Interviewer: What chemical problem does this site pose for an antibody?

Designer: The target is an ASCH domain-containing protein from Oscillatoriales, possibly just one domain of it. The site mixes greasy strand residues with arginines and acidic loops, so a binder has to cover nonpolar surface while accommodating charges of both signs. All the structures here are predicted, and every effect on binding is a judgment from a model's scoring of the interface, with nothing measured.

Interviewer: The target sequence is: MESTQAIQDVKEITFPATVVSIINRYKLAINRGTIHGLKEGQRVLVYRMSEEELRDPNSGESLGYLEIVKGKGRIIHVQEKISTIESDQKQFRRMATKRTGLYGSGEEVMETLDELIPFEDPEVGDMVKPI

The starting antibody Fv, with heavy and light chains each numbered sequentially, is: VH: DVQLQESGPSLVKPSQTLSLTCSVTGDSVSSRLWSWIRKFPGNRLEYMGYVSSTGLTNYNPSLKSRISITRDTSKNQYYLDLNSVTTEDTATYYCANGNFKYWGQGTLVTVSA VL: DIVLTQSPATLSVTPGNSVSLSCRASQSVDDVLHWYQQKSHESPRLLIKYADELMSGIPSRFSGSGSGTDFTLSINSVETEDFGMYFCQQTRSLPFTFGGGTKLEIK

Folding the sequences together gives this model.
Amino acid sequence: MESTQAIQDVKEITFPATVVSIINRYKLAINRGTIHGLKEGQRVLVYRMSEEELRDPNSGESLGYLEIVKGKGRIIHVQEKISTIESDQKQFRRMATKRTGLYGSGEEVMETLDELIPFEDPEVGDMVKPI
Amino acid sequence: DVQLQESGPSLVKPSQTLSLTCSVTGDSVSSRLWSWIRKFPGNRLEYMGYVSSTGLTNYNPSLKSRISITRDTSKNQYYLDLNSVTTEDTATYYCANGNFKYWGQGTLVTVSA
Amino acid sequence: DIVLTQSPATLSVTPGNSVSLSCRASQSVDDVLHWYQQKSHESPRLLIKYADELMSGIPSRFSGSGSGTDFTLSINSVETEDFGMYFCQQTRSLPFTFGGGTKLEIK
Repeated sequence: MESTQAIQDVKEITFPATVVSIINRYKLAINRGTIHGLKEGQRVLVYRMSEEELRDPNSGESLGYLEIVKGKGRIIHVQEKISTIESDQKQFRRMATKRTGLYGSGEEVMETLDELIPFEDPEVGDMVKPI
Repeated sequence: DVQLQESGPSLVKPSQTLSLTCSVTGDSVSSRLWSWIRKFPGNRLEYMGYVSSTGLTNYNPSLKSRISITRDTSKNQYYLDLNSVTTEDTATYYCANGNFKYWGQGTLVTVSA
Repeated sequence: DIVLTQSPATLSVTPGNSVSLSCRASQSVDDVLHWYQQKSHESPRLLIKYADELMSGIPSRFSGSGSGTDFTLSINSVETEDFGMYFCQQTRSLPFTFGGGTKLEIK
């Protein structure tokens, strides 16, 4: 009775997933796992919906609701009903560092460092969808 | 800008239900996670629980059978009900948003016969 | 529950000097540790989130460090408006918990 319908119902509502735990500023747990078809490496968007409906100023057409983006990430671990996502966005910071220059002068050198960007204000209840 | 304001009785008798309202302006009750926190005499803070943007709740286990957090999106308010209070529930009660950036001013509730 | 132990309970300082406040967690909270200031008759004010991220509008004399179980809030050159209570909070695991606080007072 329910087996075929339940399978279809689960797949139809796999996304958006919901953040259920904030592991750290770079890692979130979501309420979807292997039984929902999630796999490591899948990229996702973390967001919430604005309540303000936007309209085209030229035509008056409803364009829908703005997604307020919290960040982008990648599934890094999948359990039966839970997946862990990690932010995969980077920012480049220029920082002065000391190192031996080409001529051994001990020059101060500006270097670009890759730093992960944390999710912005993540909350339990935020939405997650594939990208 | 987001503003939160607690309201409710300042005095509640033991065994009654403590009921507080948080009124929210500048944001929607249905769009974010909203929390209740209390501060006991002696400066001890306790996280009580939340209601999420999807309506899910989570409660401190120490309060689980006594606490209820609900919301009314039409009034842009969310509520705390704490049943069967004792004098140990005397505290200043705060509402706050989910990232704890915005807090209400707090309301002192005294539980006394 | 994760217990956060703050030390010292009271810290007396002459304005202009620097201080460090400690928060120790009973188990790892990774970097999910936040610091608050609360002055008399005011609501808590979030100073630092995720151990070391200074909130907008908070003076740069405040900084945070640590991860896992040991965390420090530092105030470089304390000013008179800095006196009050300081709390740490973990939001790594439910229920979220707060430390017992450190009172910063004028010497």

What happens with heavy S31→Y?

Designer: Heavy S31, in CDR-H1, rests against target E51. The calculation strongly disfavors the replacement. The variant has no reliable docking, so there are no new contacts to read. A bulky ring may simply not fit where serine sits.

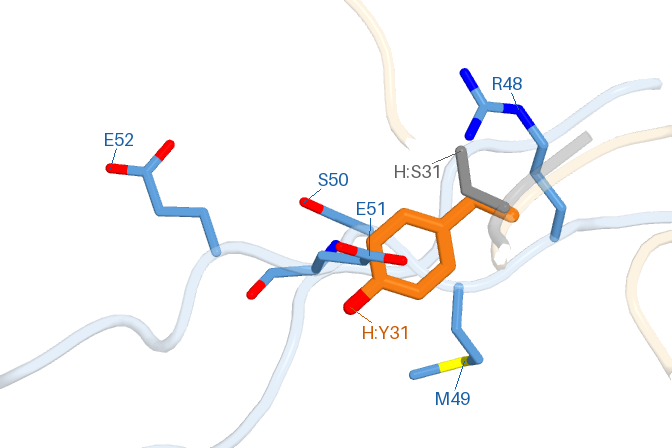
Heavy S31→Y is laid onto the earlier pose near target R48, M49 and E51, with the old side chain gray, the new one orange and the target blue. Each close-up shows one of several predicted models, with close polar atoms joined by dashes; some don't hold up in repeat predictions, and the text doesn't count them.

Interviewer: What about light T91→G?

Designer: Light T91, in CDR-L3, only grazes target I22. This step is favored and becomes the running best. Glycine still just brushes I22, while heavy R32 stops packing against target R48. Parting those positive charges could help, as could a more flexible loop, but the contacts don't settle the cause.

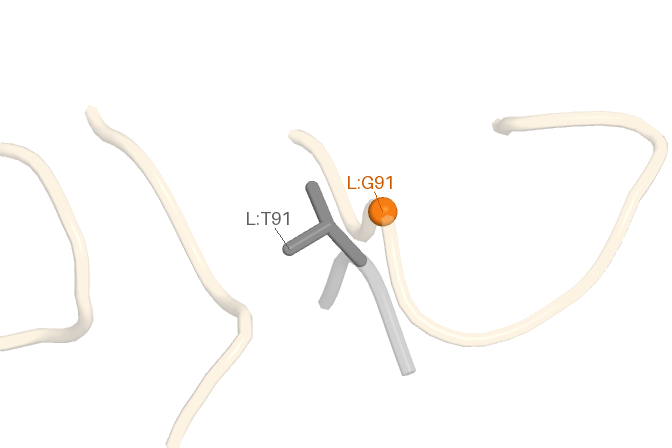
Light T91→G is shown with no target residue close enough to draw.

Interviewer: With that glycine kept, how does light D30→L + D52→Q fare?

Designer: Light D30, in CDR-L1, packs and hydrogen-bonds with target N24. Light D52, in CDR-L2, forms a salt bridge with target R25. The pair is heavily disfavored, and the model cannot place the antibody with confidence. Leucine's side chain cannot hydrogen-bond and glutamine has no charge, so either replacement, or both, could be responsible.

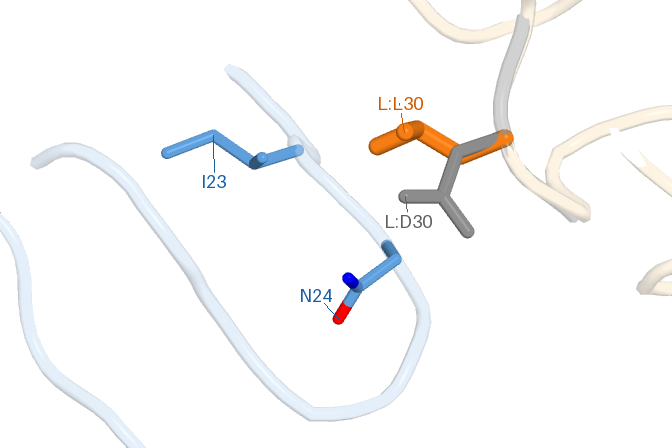
Light D30→L is laid onto the earlier pose beside target I23 and N24.

Interviewer: And light D31→H?

Designer: Light D31 lies against target N24 and R25, making a hydrogen bond to the backbone of R25 and a salt bridge to its side chain. Histidine is sharply disfavored by the calculation. No trustworthy complex emerges. I infer that a larger, mostly neutral ring is a poor substitute for a compact carboxylate beside arginine.

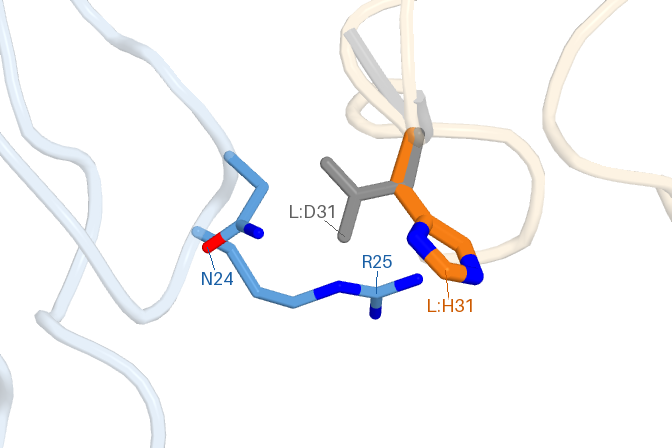
Light D31→H is superimposed on the earlier pose with target N24 and R25.

Interviewer: What does light R92→Q do?

Designer: Light R92, in CDR-L3, packs against target I23 and hydrogen-bonds to its backbone. The calculation disfavors glutamine. The hydrogen bond survives but the packing goes, although heavy R32 gains contact with target R48 and heavy Y50 with target V124. Arginine's long hydrocarbon stem probably covers the isoleucine in a way that glutamine cannot.

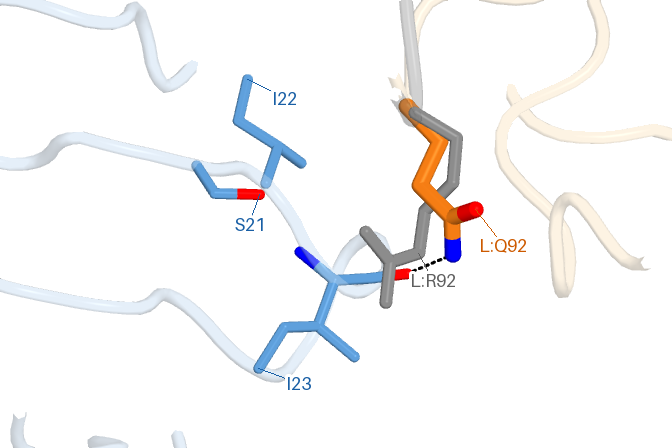
Light R92→Q appears beside target S21, I22 and I23.

Interviewer: How about heavy L33→Y + light Y50→A?

Designer: Heavy L33, in CDR-H1, sits against target V124. Light Y50, in CDR-L2, packs against target I22, R25 and P122, with a backbone hydrogen bond to R25. Together the replacements are strongly disfavored, leaving the binding arrangement uncertain. The new tyrosine may crowd the valine, and alanine removes a broad aromatic surface, but this step cannot separate those effects.

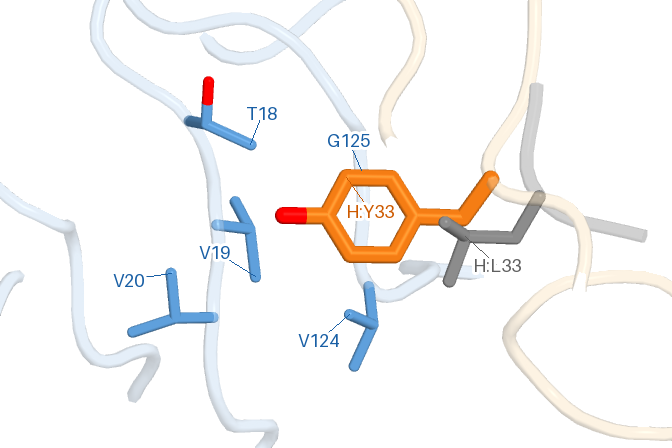
Heavy L33→Y is shown among target T18, V20, V124 and G125.

Interviewer: What comes of light D31→L?

Designer: This is again the aspartate that touches target N24 and pairs with R25. Leucine is disfavored by a wide margin, with no dependable pose to inspect. It is branched like aspartate but nonpolar. Taken with histidine, that suggests the position needs the negative charge and hydrogen bonding, beyond just filling the space.

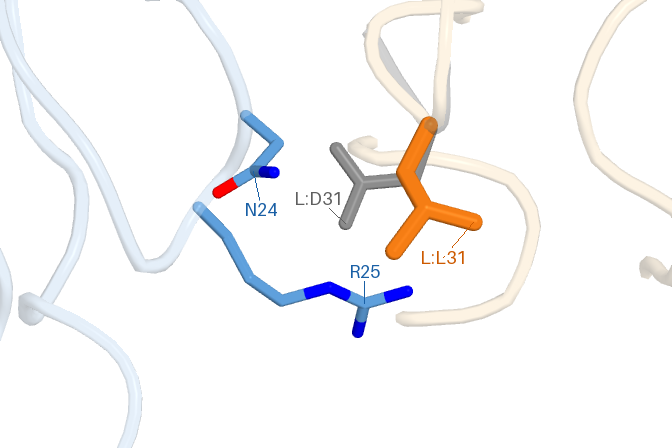
Light D31→L is laid onto the earlier pose next to target N24 and R25.

Interviewer: And light D52→Y?

Designer: The aspartate's contact is its salt bridge with target R25. The calculation weighs heavily against tyrosine, and the docking becomes unreliable. Both variants that remove this acid fare badly, which fits a need for negative charge here, though the ring's bulk could add to the cost.

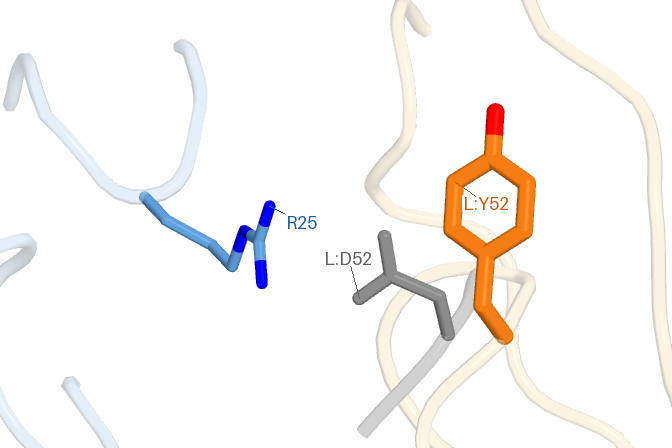
Light D52→Y is shown with target R25.

Interviewer: What happens with heavy L33→V?

Designer: Leucine packs against target V124, and shortening it is disfavored. Valine touches target G125 instead, and light D31 loses its packing against R25. Heavy R32 meets target R48, heavy Y50 meets V124, and light R92 gains a backbone hydrogen bond to S21, evidently without making up the difference. Leucine seems to have a reach and shape that suit this spot, which would also fit the earlier variant containing tyrosine.

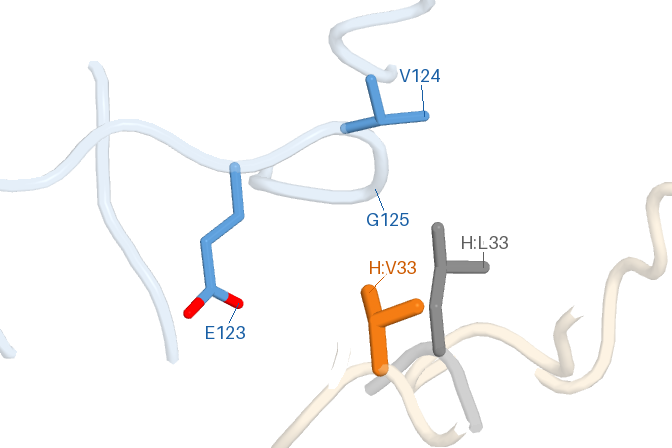
Heavy L33→V appears near target E123, V124 and G125.

Interviewer: How does heavy S28→H compare?

Designer: Heavy S28, in CDR-H1, lies against target E51. The calculation is essentially indifferent, so the running best keeps serine. Histidine retains the packing and adds a backbone hydrogen bond to E51, while heavy Y50 picks up target V124. The position seems to have room for a ring, but extra contacts need not improve predicted binding.

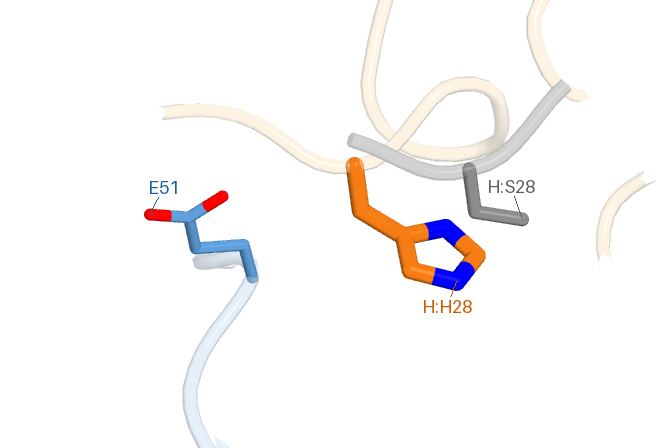
Heavy S28→H is shown beside target E51.

Interviewer: What about heavy N99→M + light Y50→D?

Designer: Heavy N99, in CDR-H3, hydrogen-bonds to target D121 and E123 and packs against the latter. Light Y50 is the ring spanning target I22, R25 and P122. This combination is strongly disfavored and yields no convincing complex. Methionine gives up the amide's hydrogen bonds, while aspartate sacrifices aromatic packing and brings negative charge toward an acidic loop. Both variants lacking light Y50 do poorly, but each carries another replacement, so its importance remains an inference.

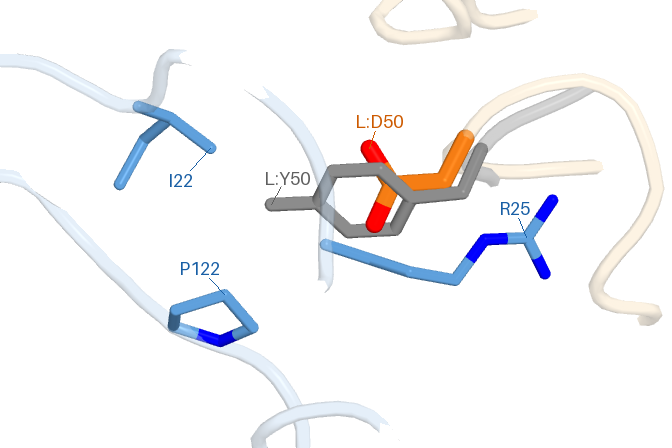
Light Y50→D is laid onto the earlier pose among target I22, R25 and P122.

Interviewer: And light K49→H?

Designer: Light K49 is a framework residue that forms a salt bridge with target D121. Histidine is disfavored by the calculation. It hardly reaches D121, and heavy R32 again packs against target R48. Lysine's length and steady positive charge are probably what suit it to that aspartate.

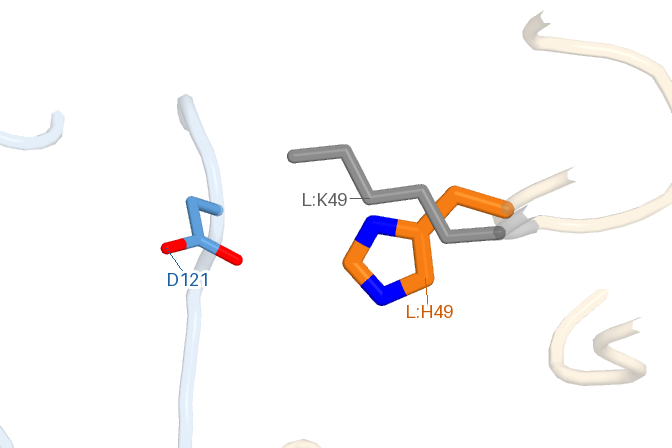
Light K49→H is shown with target D121.

Interviewer: How does heavy F100→Y + light M55→E turn out?

Designer: Neither heavy F100, in CDR-H3, nor light M55, in CDR-L2, makes lasting contact with the target. The calculation favors the pair, and both join the running best. The new side chains also make no steady contact, but heavy Y50 now packs against target V124. That contact appears in disfavored variants too, so it is an incomplete explanation. An indirect effect on the loops is plausible, and neither replacement can be credited alone.

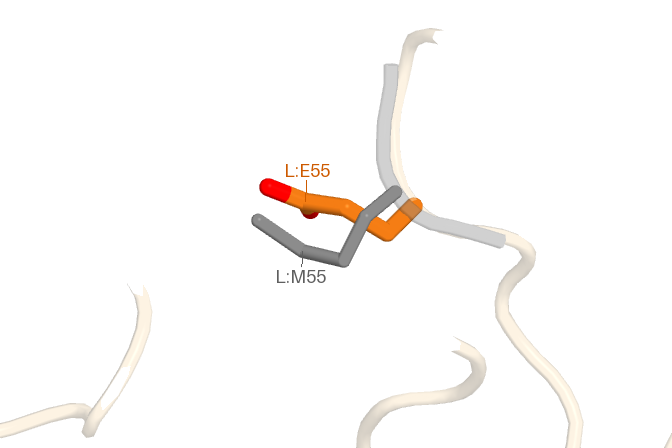
Light M55→E is shown with no target residue near enough to draw.

Interviewer: On that background, what does heavy W34→S do?

Designer: Heavy W34, in CDR-H1, has no persistent target contact. Serine is favored and is carried forward. It also stays clear of the target, but heavy N99 gains a hydrogen bond to the backbone of target P122. Removing the large ring may let neighboring loops settle differently.

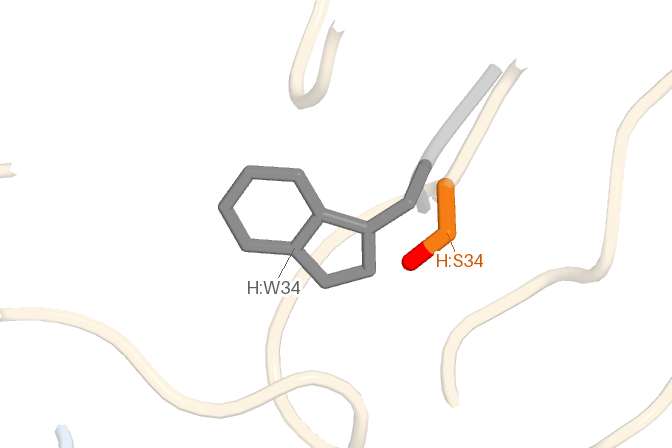
Heavy W34→S is shown with no target residue within drawing range.

Interviewer: Which design comes out best overall?

Designer: The one combining light T91→G + M55→E with heavy F100→Y + W34→S. The calculation favors it by a large margin over the start, although its predicted interface is only moderately confident. Its sequence is: VH: DVQLQESGPSLVKPSQTLSLTCSVTGDSVSSRLSSWIRKFPGNRLEYMGYVSSTGLTNYNPSLKSRISITRDTSKNQYYLDLNSVTTEDTATYYCANGNYKYWGQGTLVTVSA VL: DIVLTQSPATLSVTPGNSVSLSCRASQSVDDVLHWYQQKSHESPRLLIKYADELESGIPSRFSGSGSGTDFTLSINSVETEDFGMYFCQQGRSLPFTFGGGTKLEIK

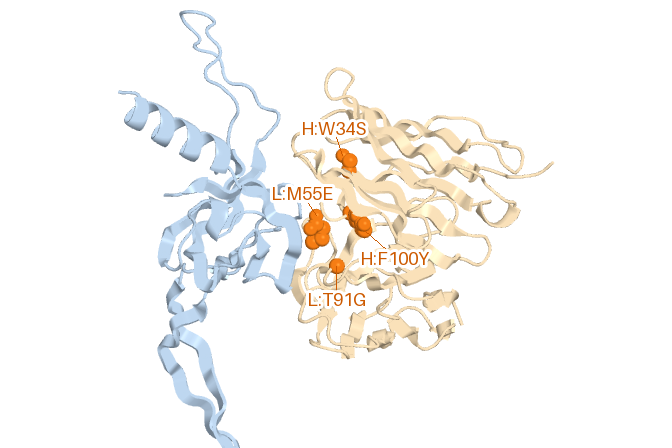
The whole final complex has the target in pale blue, the binder in pale orange and the side chains that differ from the start as orange spheres.

Interviewer: So what does this target want from a binder?

Designer: The predictions favor acids around target R25, especially light D31 and D52, with light E53 forming another salt bridge. Light D30 supplies a polar partner for target N24, and light Y50 lays an aromatic ring against R25 and P122, though neither is tested alone.

At the target's acidic loop, they favor positive charge and hydrogen-bond donors: light K49 for D121, and heavy R32 and N99 around P122 and E123. Of those, only the lysine is tested in isolation. For the nonpolar residues, they favor side chains with enough reach, heavy L33 for target V124 and light R92 for I23.

They argue against neutralizing the acids at light 31 and 52, shortening light K49, light R92 or heavy L33, or putting tyrosine at heavy 31. The predicted gains come from keeping those contacts while changing residues that hardly touch the target, including smaller side chains at light 91 and heavy 34.